# Reshaping a nanobody against a LysR family regulator

Our target was a LysR family transcriptional regulator from Lactobacillus.

Target sequence: MNFKQLNYFLVVAEEGQITSAAKRLFVGQPALSYQLKQLEEELGAKLFIRQPYGIELTEAGKKLRDYAGQILTLAKNVQTEITELDRGDSFCGHDRHGRRGSGQSQRDRDQ

Starting nanobody, numbered sequentially along its chain: QVQLVESGGGLVQPGRSLRLSCAASGYSVGSGISAWYRQAPGKQRELVASIGYLDMAGYADSVKGRFTISRDNGKNTVYLQMNSLKPEDTAVYYCNVGGDKYWGQGTQVTVSS

Backbone model:
């Protein structure tokens, strides 16, 4: 399971059709379908149900949508916080693992 | 009420650059995939660039290496940096979010010597 697969899954869930999602992602539909199939195989569950009007999420798909949103948000927060630490170090070197966004305290080993 | 306002278009010479902006209100541009489309006279609207989760971006072949999509979630704005502009890039450029739901009014880009 990787961030590309989660991104593809969320876009398909939003679009309700694999064809339109593939267009918006600038990927071939076979490549998109392959990545979603690999994600389903890794998780051991189907994520989509085919319907007359498009696709819908299974119960597993609904859970993944919720968690994928949280996973991608955390990944973005990490990227942002690390970038800001670099800028903080460049400005005065007083960044001693401050509490900004990361929450690093006197307990580095509390991870 | 969702509003998308494009700006930054204009008339430029070939080889020059423009930066388009799309300011959104009523919709968070970071909550999904955002896109730029363009439509030249007598042609169908075509997808130019998209930016999704973790700012994963994609581009039409005709603009790869010349255009860069980005966004600033704090300003709720999507950008399109257009370098090395060609006469073929002449079109009205539209910002899009929320799948097919929300569109701006468009901004004209004209590349002409």
């Amino acid at each position: 399971m990787n961030f590309k697969q989660l991104n593809y899954f969320l876009v398909v869930a939003e679009e309700g059709q694999i064809t339109s999602a593939a267009k918006r992602l600038f990927v071939g539909q076979p490549a998109l379908s392959y990545q979603l199939k690999q994600l389903e195989e890794e998780l051991g569950a189907k994520l989509f149900i085919r319907q007359p009007y498009g696709i819908e999420l299974t119960e597993a798909g609904k859970k993944l949508r919720d968690y994928a949103g949280q996973i991608l948000t955390l990944a973005k927060n990490v990227q942002t916080e690390i970038t800001e630490l670099d800028r903080g170090d460049s400005f005065c070197g007083h960044d001693r693992h401050g509490r900004r966004g990361s929450g690093q305290s006197q307990r580095d080993r509390d991870q | 009420q969702v509003q998308l306002v494009e700006s930054g278009g204009g008339l430029v010479q070939p080889g020059r650059s423009l930066r388009l902006s799309c300011a959104a209100s009523g919709y968070s541009v970071g909550s999904g995939i955002s896109a730029w489309y363009r439509q030249a006279p007598g042609k169908q609207r075509e997808l130019v660039a998209s930016i999704g989760y973790l700012d994963m971006a994609g581009y039409a072949d005709s603009v790869k290496g010349r255009f860069t999509i980005s966004r600033d979630n704090g300003k709720n704005t999507v950008y399109l940096q257009m370098n090395s502009l060609k006469p073929e890039d002449t079109a009205v450029y539209y910002c899009n979010v929320g799948g097919d739901k929300y569109w701006g009014q468009g901004t004209q880009v004209t590349v002409s010597s």

Every structure and binding effect here was predicted, not measured.

## Trial 1

We began in the binder's CDR2, with asparagine in place of Tyr53, phenylalanine in place of Leu54 and serine in place of Gly58. Tyr53 had lain against the target's Asn7, Leu10 and Leu72, Leu54 against its Phe3, Leu72, Ala75 and Lys76, and Gly58 had grazed its Phe26.

With these mutations applied, predicted binding was greatly reduced. No reliable pose emerged, so contacts could not tell us why. The starting design remained our best so far, which we'll call the reference.

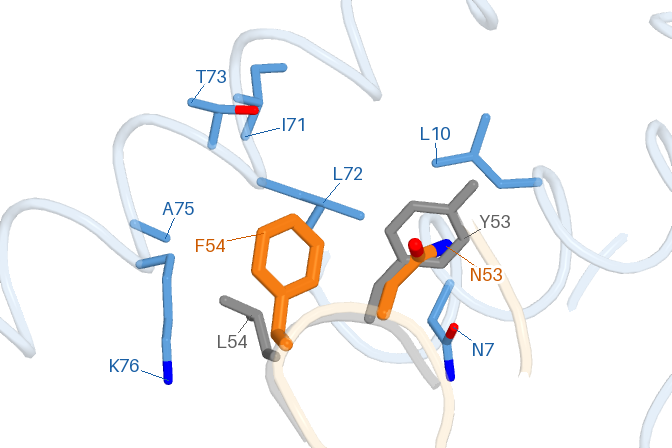
Phe54 and Asn53 laid onto the earlier pose near target Asn7, Leu10 and Leu72, with old side chains gray, new ones orange and target residues blue. Each close-up shows one of several predicted models, with close polar atoms joined by dashes; a bond that most other predictions lack is treated as absent in the text.

## Trial 2

Next came valine in place of Ile33 in CDR1, tyrosine in place of Ser50 and asparagine in place of Gly52. Ile33 had rested on the target's Arg24, Ser50 had hydrogen-bonded to that arginine's backbone and touched Phe26, and Gly52 had brushed target Asn7.

This mutant was expected to bind far less avidly than the reference. Its placement was uncertain, though tyrosine may have been too bulky for serine's spot.

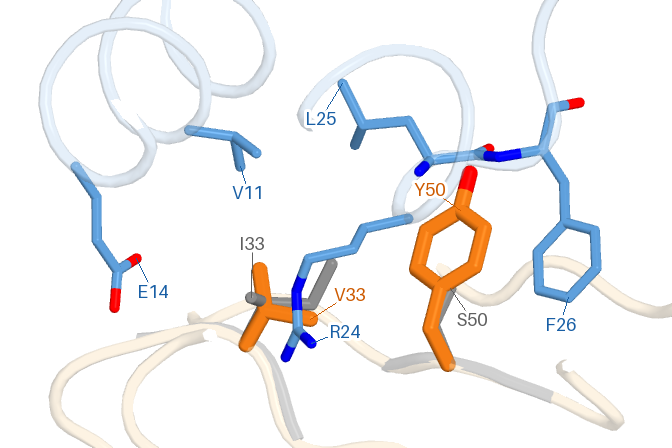
Tyr50 and Val33 laid onto the earlier pose near target Arg24, Leu25 and Phe26.

## Trial 3

Now take threonine in place of Ser28, which had no lasting target contact, and serine in place of Gly52, at the edge of target Asn7.

The variant was predicted to be better able to bind, and it became the reference. Ser52 hydrogen-bonded to Asn7, while binder Ile33 reached target Leu25 and binder Asp100 formed a salt bridge with target Arg24. Thr28 still made no steady contact, so the serine was the likelier contributor.

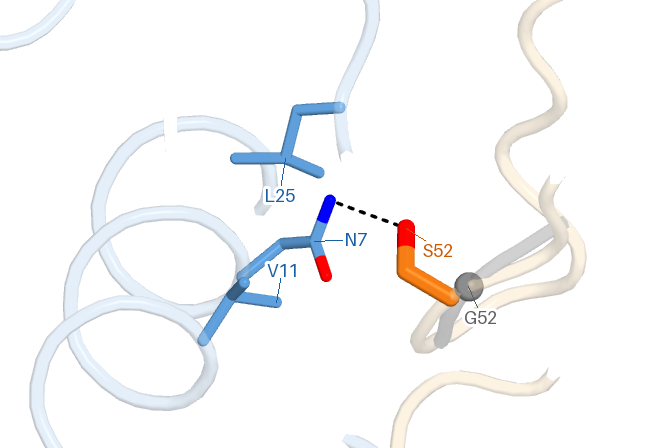
Serine in place of Gly52, beside target Asn7, Val11 and Leu25.

## Trial 4

Here we had alanine in place of Gly58 and leucine in place of Tyr59. Both old residues had only skimmed the target's Phe26.

With this pair applied, modelled binding fell sharply. Binder Ala58 and Ala60 now pressed on Phe26, but Ser50 lost it, and Ile33 lost target Leu25. Even an added methyl may have nudged the binder out of position.

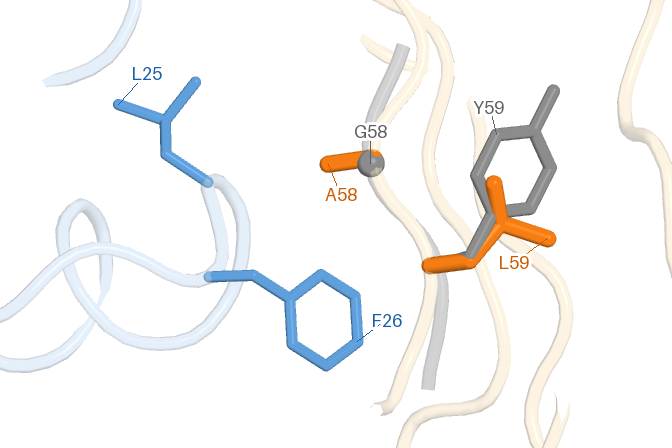
Ala58 and Leu59 near target Leu25 and Phe26.

## Trial 5

This trial put asparagine in place of Tyr53 and tyrosine in place of Asp55. Tyr53 had hydrogen-bonded through its backbone to target Asn7, and Asp55 had formed a salt bridge with target Lys76.

The mutant was expected to bind much less avidly than the reference. Asn53 kept only target Leu72, Tyr55 merely leaned on Lys76, and binder Asp100 lost its salt bridge too. Giving up both ring packing and charge pairing probably cost a lot.

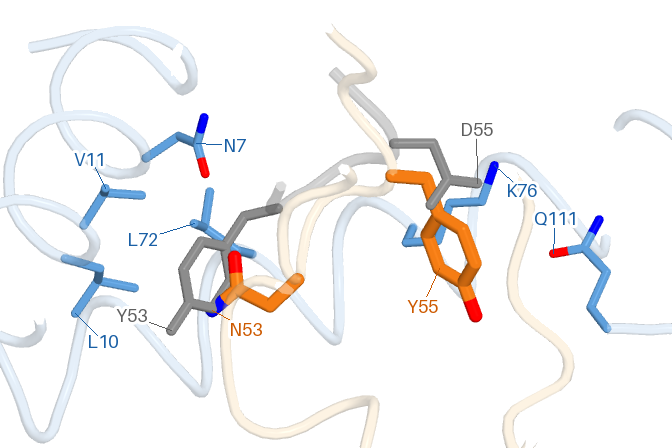
Asn53 and Tyr55 near target Asn7, Leu10, Leu72 and Lys76.

## Trial 6

Then came glutamine in place of Ser52 and valine in place of Tyr53, both hydrogen-bond partners of target Asn7.

These mutations were predicted to leave the binder far less able to bind. Gln52 kept its bond and reached target Leu25, but Val53 touched only target Leu72. Valine was probably too short to cover the same helical surface.

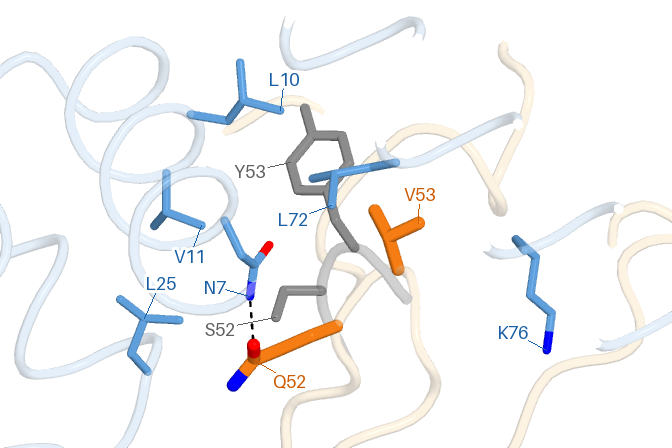
Val53 and Gln52 near target Asn7, Leu10, Leu25 and Leu72.

## Trial 7

We next had methionine in place of Leu54, leucine in place of Tyr59 and, in CDR3, asparagine in place of Gly98. Leu54 had nestled among target Phe3, Leu72, Ala75 and Lys76, while the others had grazed target Phe26 and Glu14, respectively.

With all three applied, predicted binding was roughly maintained, and the reference stayed. Methionine, flexible and hydrophobic, kept all of leucine's partners, and the other two remained peripheral. Leu59 being tolerated here pointed to Ala58 as the trouble in trial 4.

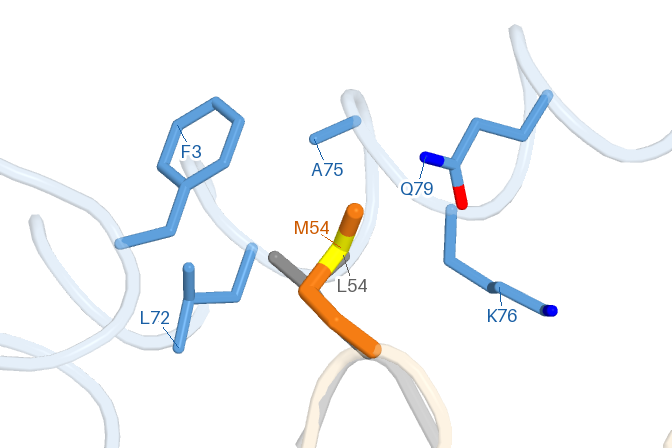
Methionine in place of Leu54, among target Phe3, Leu72, Ala75 and Lys76.

## Trial 8

What about tryptophan in place of Leu54, on that same patch, with glutamine in place of Asp100, the salt-bridge partner of target Arg24?

This mutant was expected to bind less avidly than the reference. Trp54 missed target Leu72, and Gln100 traded the salt bridge for packing on Arg24 and hydrogen bonds to target Glu15 and Ser20. The rigid ring perhaps fitted less well, though either mutation could have been responsible.

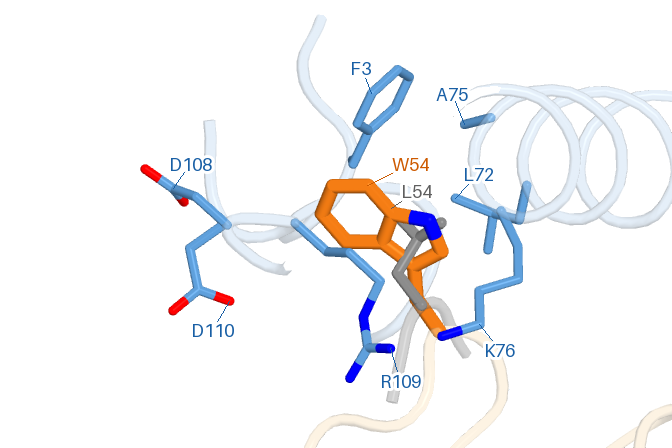
Tryptophan in place of Leu54, near target Phe3, Leu72, Ala75 and Lys76.

## Trial 9

Here lysine went in place of both Ile33 and Tyr53. Ile33 had contacted target Val11, Glu14, Arg24 and Leu25, and Tyr53 target Asn7, Leu10 and Leu72.

The variant was predicted to be far less able to bind. It found no dependable pose; plausibly, positive charges sat badly against hydrophobic residues and beside Arg24.

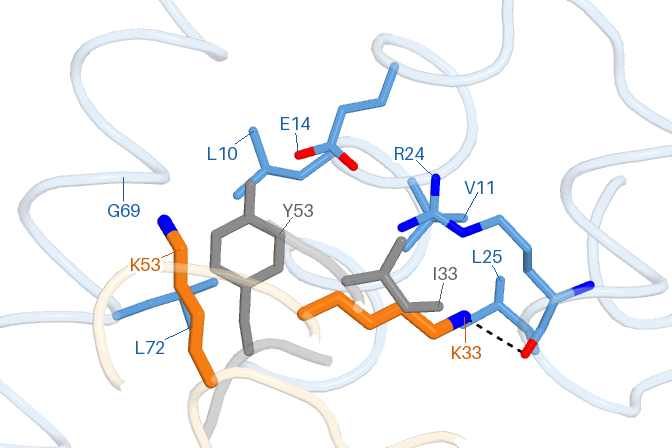
Lys33 and Lys53 near target Leu10, Val11, Glu14 and Arg24.

## Trial 10

This one combined glycine in place of Ser52, phenylalanine in place of Tyr53 and asparagine in place of Gly58. The first two had bonded to target Asn7, and Gly58 lay just by target Phe26.

With these applied, computed binding dropped steeply, and no convincing complex formed. Two hydroxyls had gone and position 58 had grown, but we could not separate those effects.

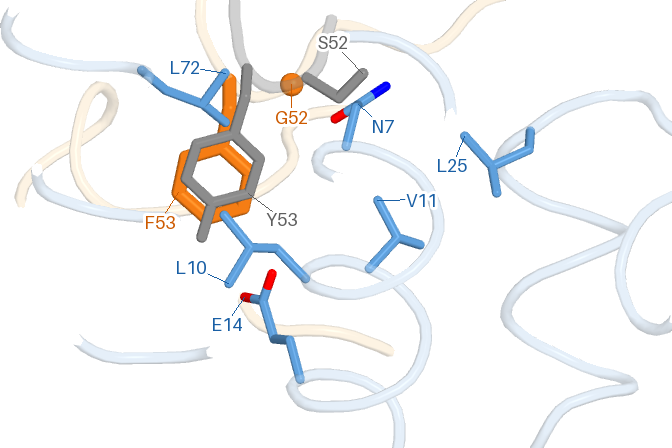
Phe53 and Gly52 near target Asn7, Leu10, Glu14 and Leu72.

## Trial 11

Now consider serine in place of both Ile33 and Asp100. Ile33 had packed against target Val11, Arg24 and Leu25, with a backbone bond to Glu14, and Asp100 had paired with that arginine.

The mutant was expected to bind more avidly than the reference, and it took over that role. Ser33 hydrogen-bonded to Glu14 and Arg24 through both side chain and backbone, and Ser100 bonded to target Glu15. Small hydroxyls seemingly suited this charged patch, outweighing the lost salt bridge and binder Tyr37's lost bond to Arg24.

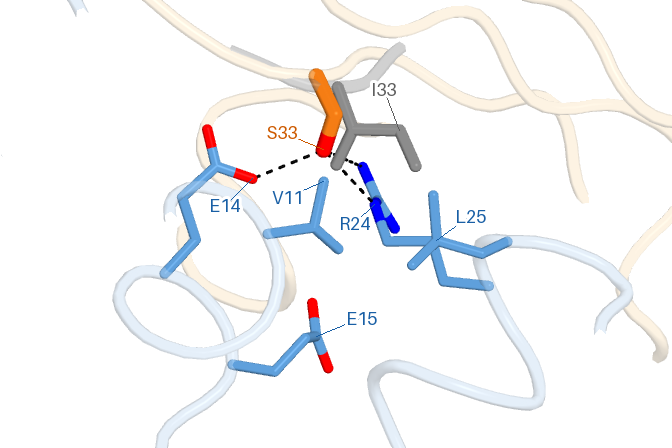
Serine in place of Ile33, near target Glu14, Glu15 and Arg24.

## Trial 12

Next were tyrosine in place of Ser34, aspartate in place of Ser52 and glutamine in place of Asn96. Ser34 had brushed target Arg24, Asn96 had hydrogen-bonded to it, and Ser52 had bonded to target Asn7.

This variant was predicted to be better able to bind, and became the reference. Asp52 both bonded to and packed against Asn7, Gln96 added a backbone bond to Arg24, and Tyr34 stayed marginal. Binder Tyr53 gained packing on target Glu14, Gly99 bonded to target Glu15, and Leu54 traded target Ala75 and Lys76 for Asn7. The richer polar network probably helped, though no mutation earned sole credit.

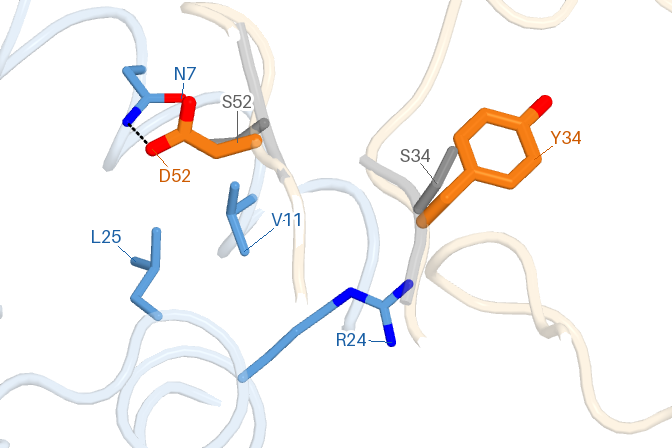
Asp52 and Tyr34 near target Asn7, Val11, Arg24 and Leu25.

## Trial 13

We then had histidine in place of Ser33, which bridged target Glu14 and Arg24, and valine in place of Leu54, which touched target Phe3, Asn7 and Leu72.

With both applied, predicted binding was greatly reduced. His33 held Arg24 and met target Val11 but lost Glu14, while Val54 lost Phe3. One was presumably too large and the other too short.

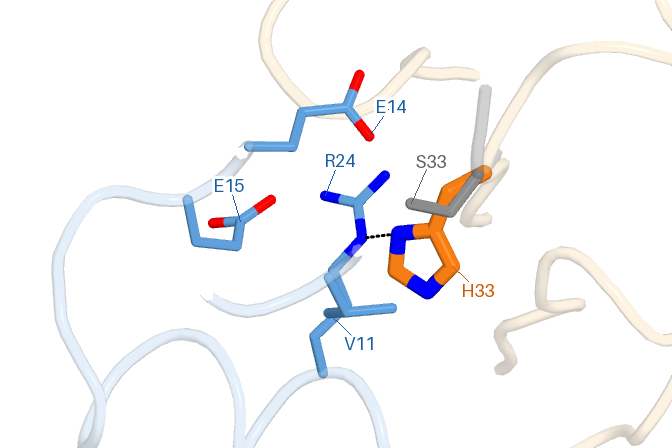
Histidine in place of Ser33, near target Val11, Glu14 and Arg24.

## Trial 14

This trial put asparagine in place of Gly30, which skimmed target Lys76, and serine in place of Asp52, which sat against target Asn7.

The mutant was expected to bind less avidly than the reference. Asn30 made no stable contact, Ser52 kept the hydrogen bond without the packing, and binder Leu54 returned to target Ala75 and Lys76. That reversal suggested Asp52 had helped seat the loop, although Asn30 may also have mattered.

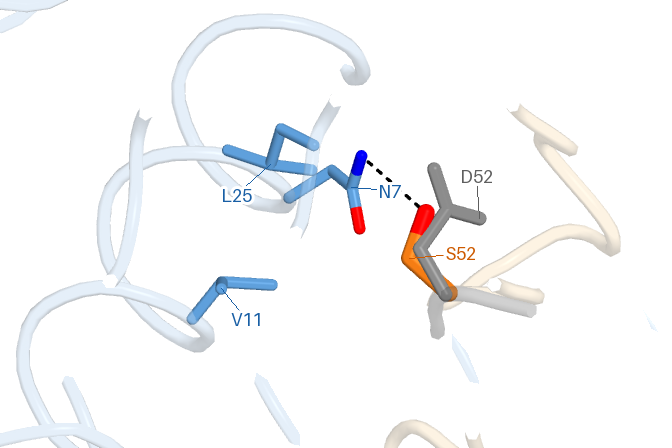
Serine in place of Asp52, beside target Asn7, Val11 and Leu25.

## Trial 15

Here were isoleucine in place of Tyr34, arginine in place of Tyr59 and lysine in place of Gly98. All had made only glancing contacts: Tyr34 with target Arg24, Tyr59 with its Phe26, and Gly98 with its Glu14, Glu15 and Arg24.

The variant was predicted to be far less able to bind. No trustworthy pose emerged, leaving the cause open, but nearby glutamates did not guarantee a welcome for lysine.

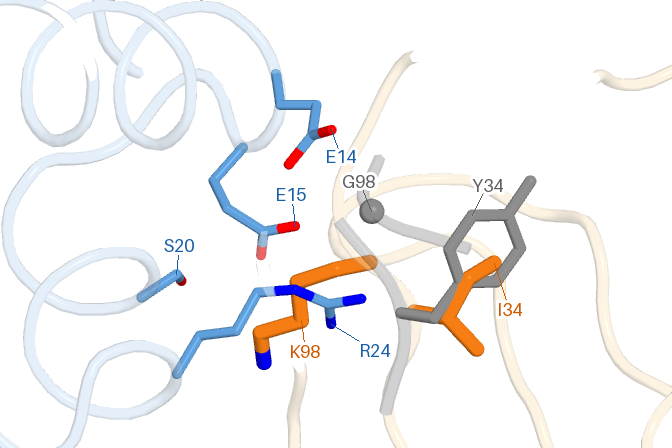
Lys98 and Ile34 laid onto the earlier pose near target Glu14, Glu15 and Arg24.

## Trial 16

Now take proline in place of Asp52, glutamate in place of Gly58 and serine in place of Gly98. Asp52 had held target Asn7, while the glycines bordered target Phe26 and the charged patch, respectively.

With these applied, modelled binding fell sharply. Ser98 bonded to target Glu14 and Glu15, and Glu58 met Phe26, but Pro52 nearly left Asn7, and binder Ser33 lost Glu14 and its backbone bond to target Arg24. The new contacts apparently could not replace the old.

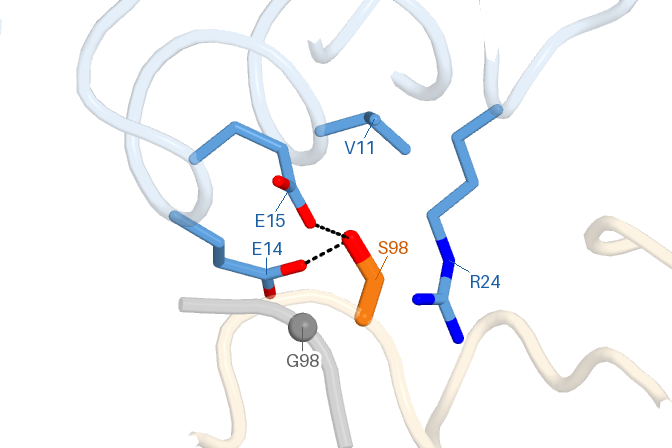
Serine in place of Gly98, near target Glu14, Glu15 and Arg24.

## Trial 17

Then came leucine in place of Gly32, which grazed target Glu14, and valine in place of Tyr53. By now that tyrosine covered target Leu10, Val11 and Glu14 and hydrogen-bonded to Asn7 and Glu14.

The mutant was expected to bind far less avidly than the reference. Leu32 rested on Glu14, but Val53 reached only target Leu72. Losing the ring and its hydroxyl was the likely cost.

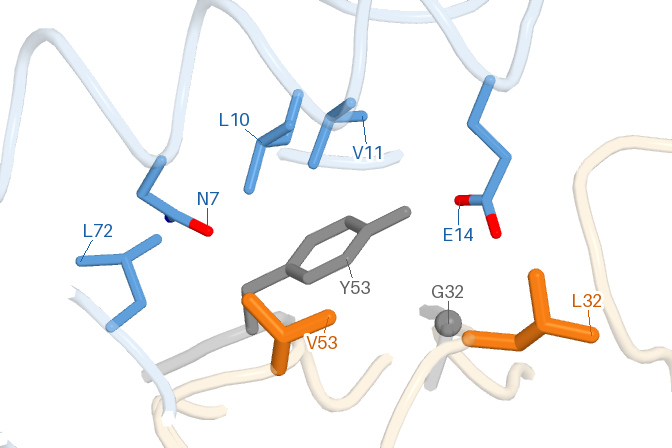
Val53 and Leu32 near target Leu10, Val11, Glu14 and Leu72.

## Trial 18

Here glutamine went in place of both Tyr34, at the fringe of target Arg24, and Tyr53, lying across target Leu10, Val11 and Glu14.

The variant was predicted to be much less able to bind. Gln34 stayed marginal, while Gln53 turned to target Leu72 and bonded to target Thr73 and the Gly69 backbone. Binder Gln96 and Gly99 lost their backbone bonds. Polar contacts elsewhere seemingly could not substitute for tyrosine's fit.

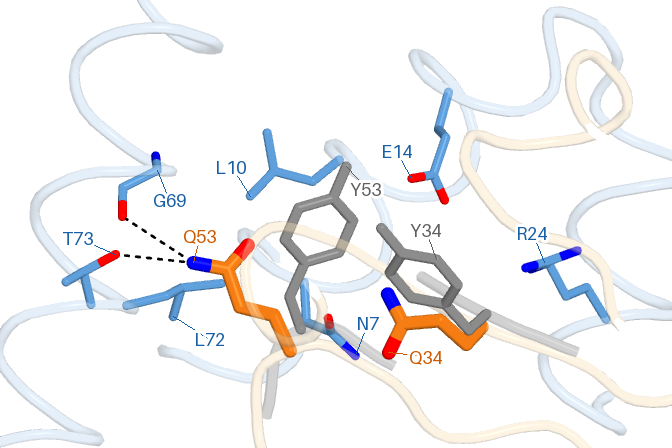
Gln53 and Gln34 near target Arg24, Gly69, Leu72 and Thr73.

## What this target wants

The best design was the one from trial 12, predicted to bind far better than the start, with a confidently modelled interface. It carried Thr28, Ser33, Tyr34, Asp52, Gln96 and Ser100.

Final sequence: QVQLVESGGGLVQPGRSLRLSCAASGYTVGSGSYAWYRQAPGKQRELVASIDYLDMAGYADSVKGRFTISRDNGKNTVYLQMNSLKPEDTAVYYCQVGGSKYWGQGTQVTVSS

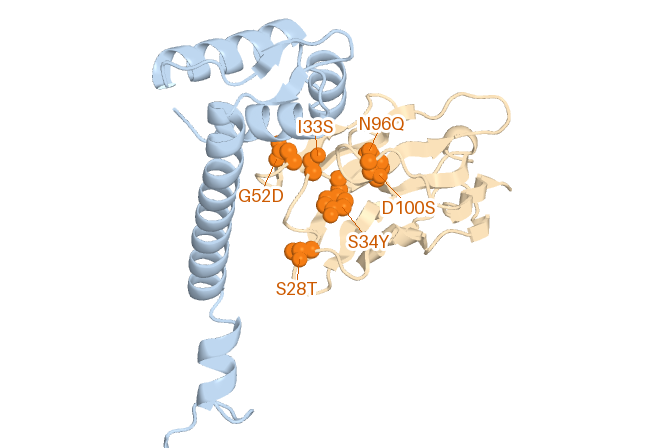
The final complex, with the target pale blue, the binder pale orange and side chains differing from the start as orange spheres.

The predictions favored a CDR2 fitted along the target's helices: aspartate at 52 for target Asn7, tyrosine at 53 for its Leu10, Val11 and Glu14, leucine or perhaps methionine at 54 for its Phe3 and Leu72, and aspartate at 55 for its Lys76. Around target Glu14, Glu15 and Arg24, they favored neutral hydrogen bonding from binder Ser33, Ser50, Gln96 and the Gly99 backbone. Framework Leu47 covered target Phe26, while framework Arg71 remained near the like charge of target Lys76, an untested liability.

They disfavored replacing binder Tyr53, giving Gly58 a side chain, putting histidine or lysine at 33, and putting valine or an aromatic ring at 54. Since mutations always came in groups, each of these preferences is an inference.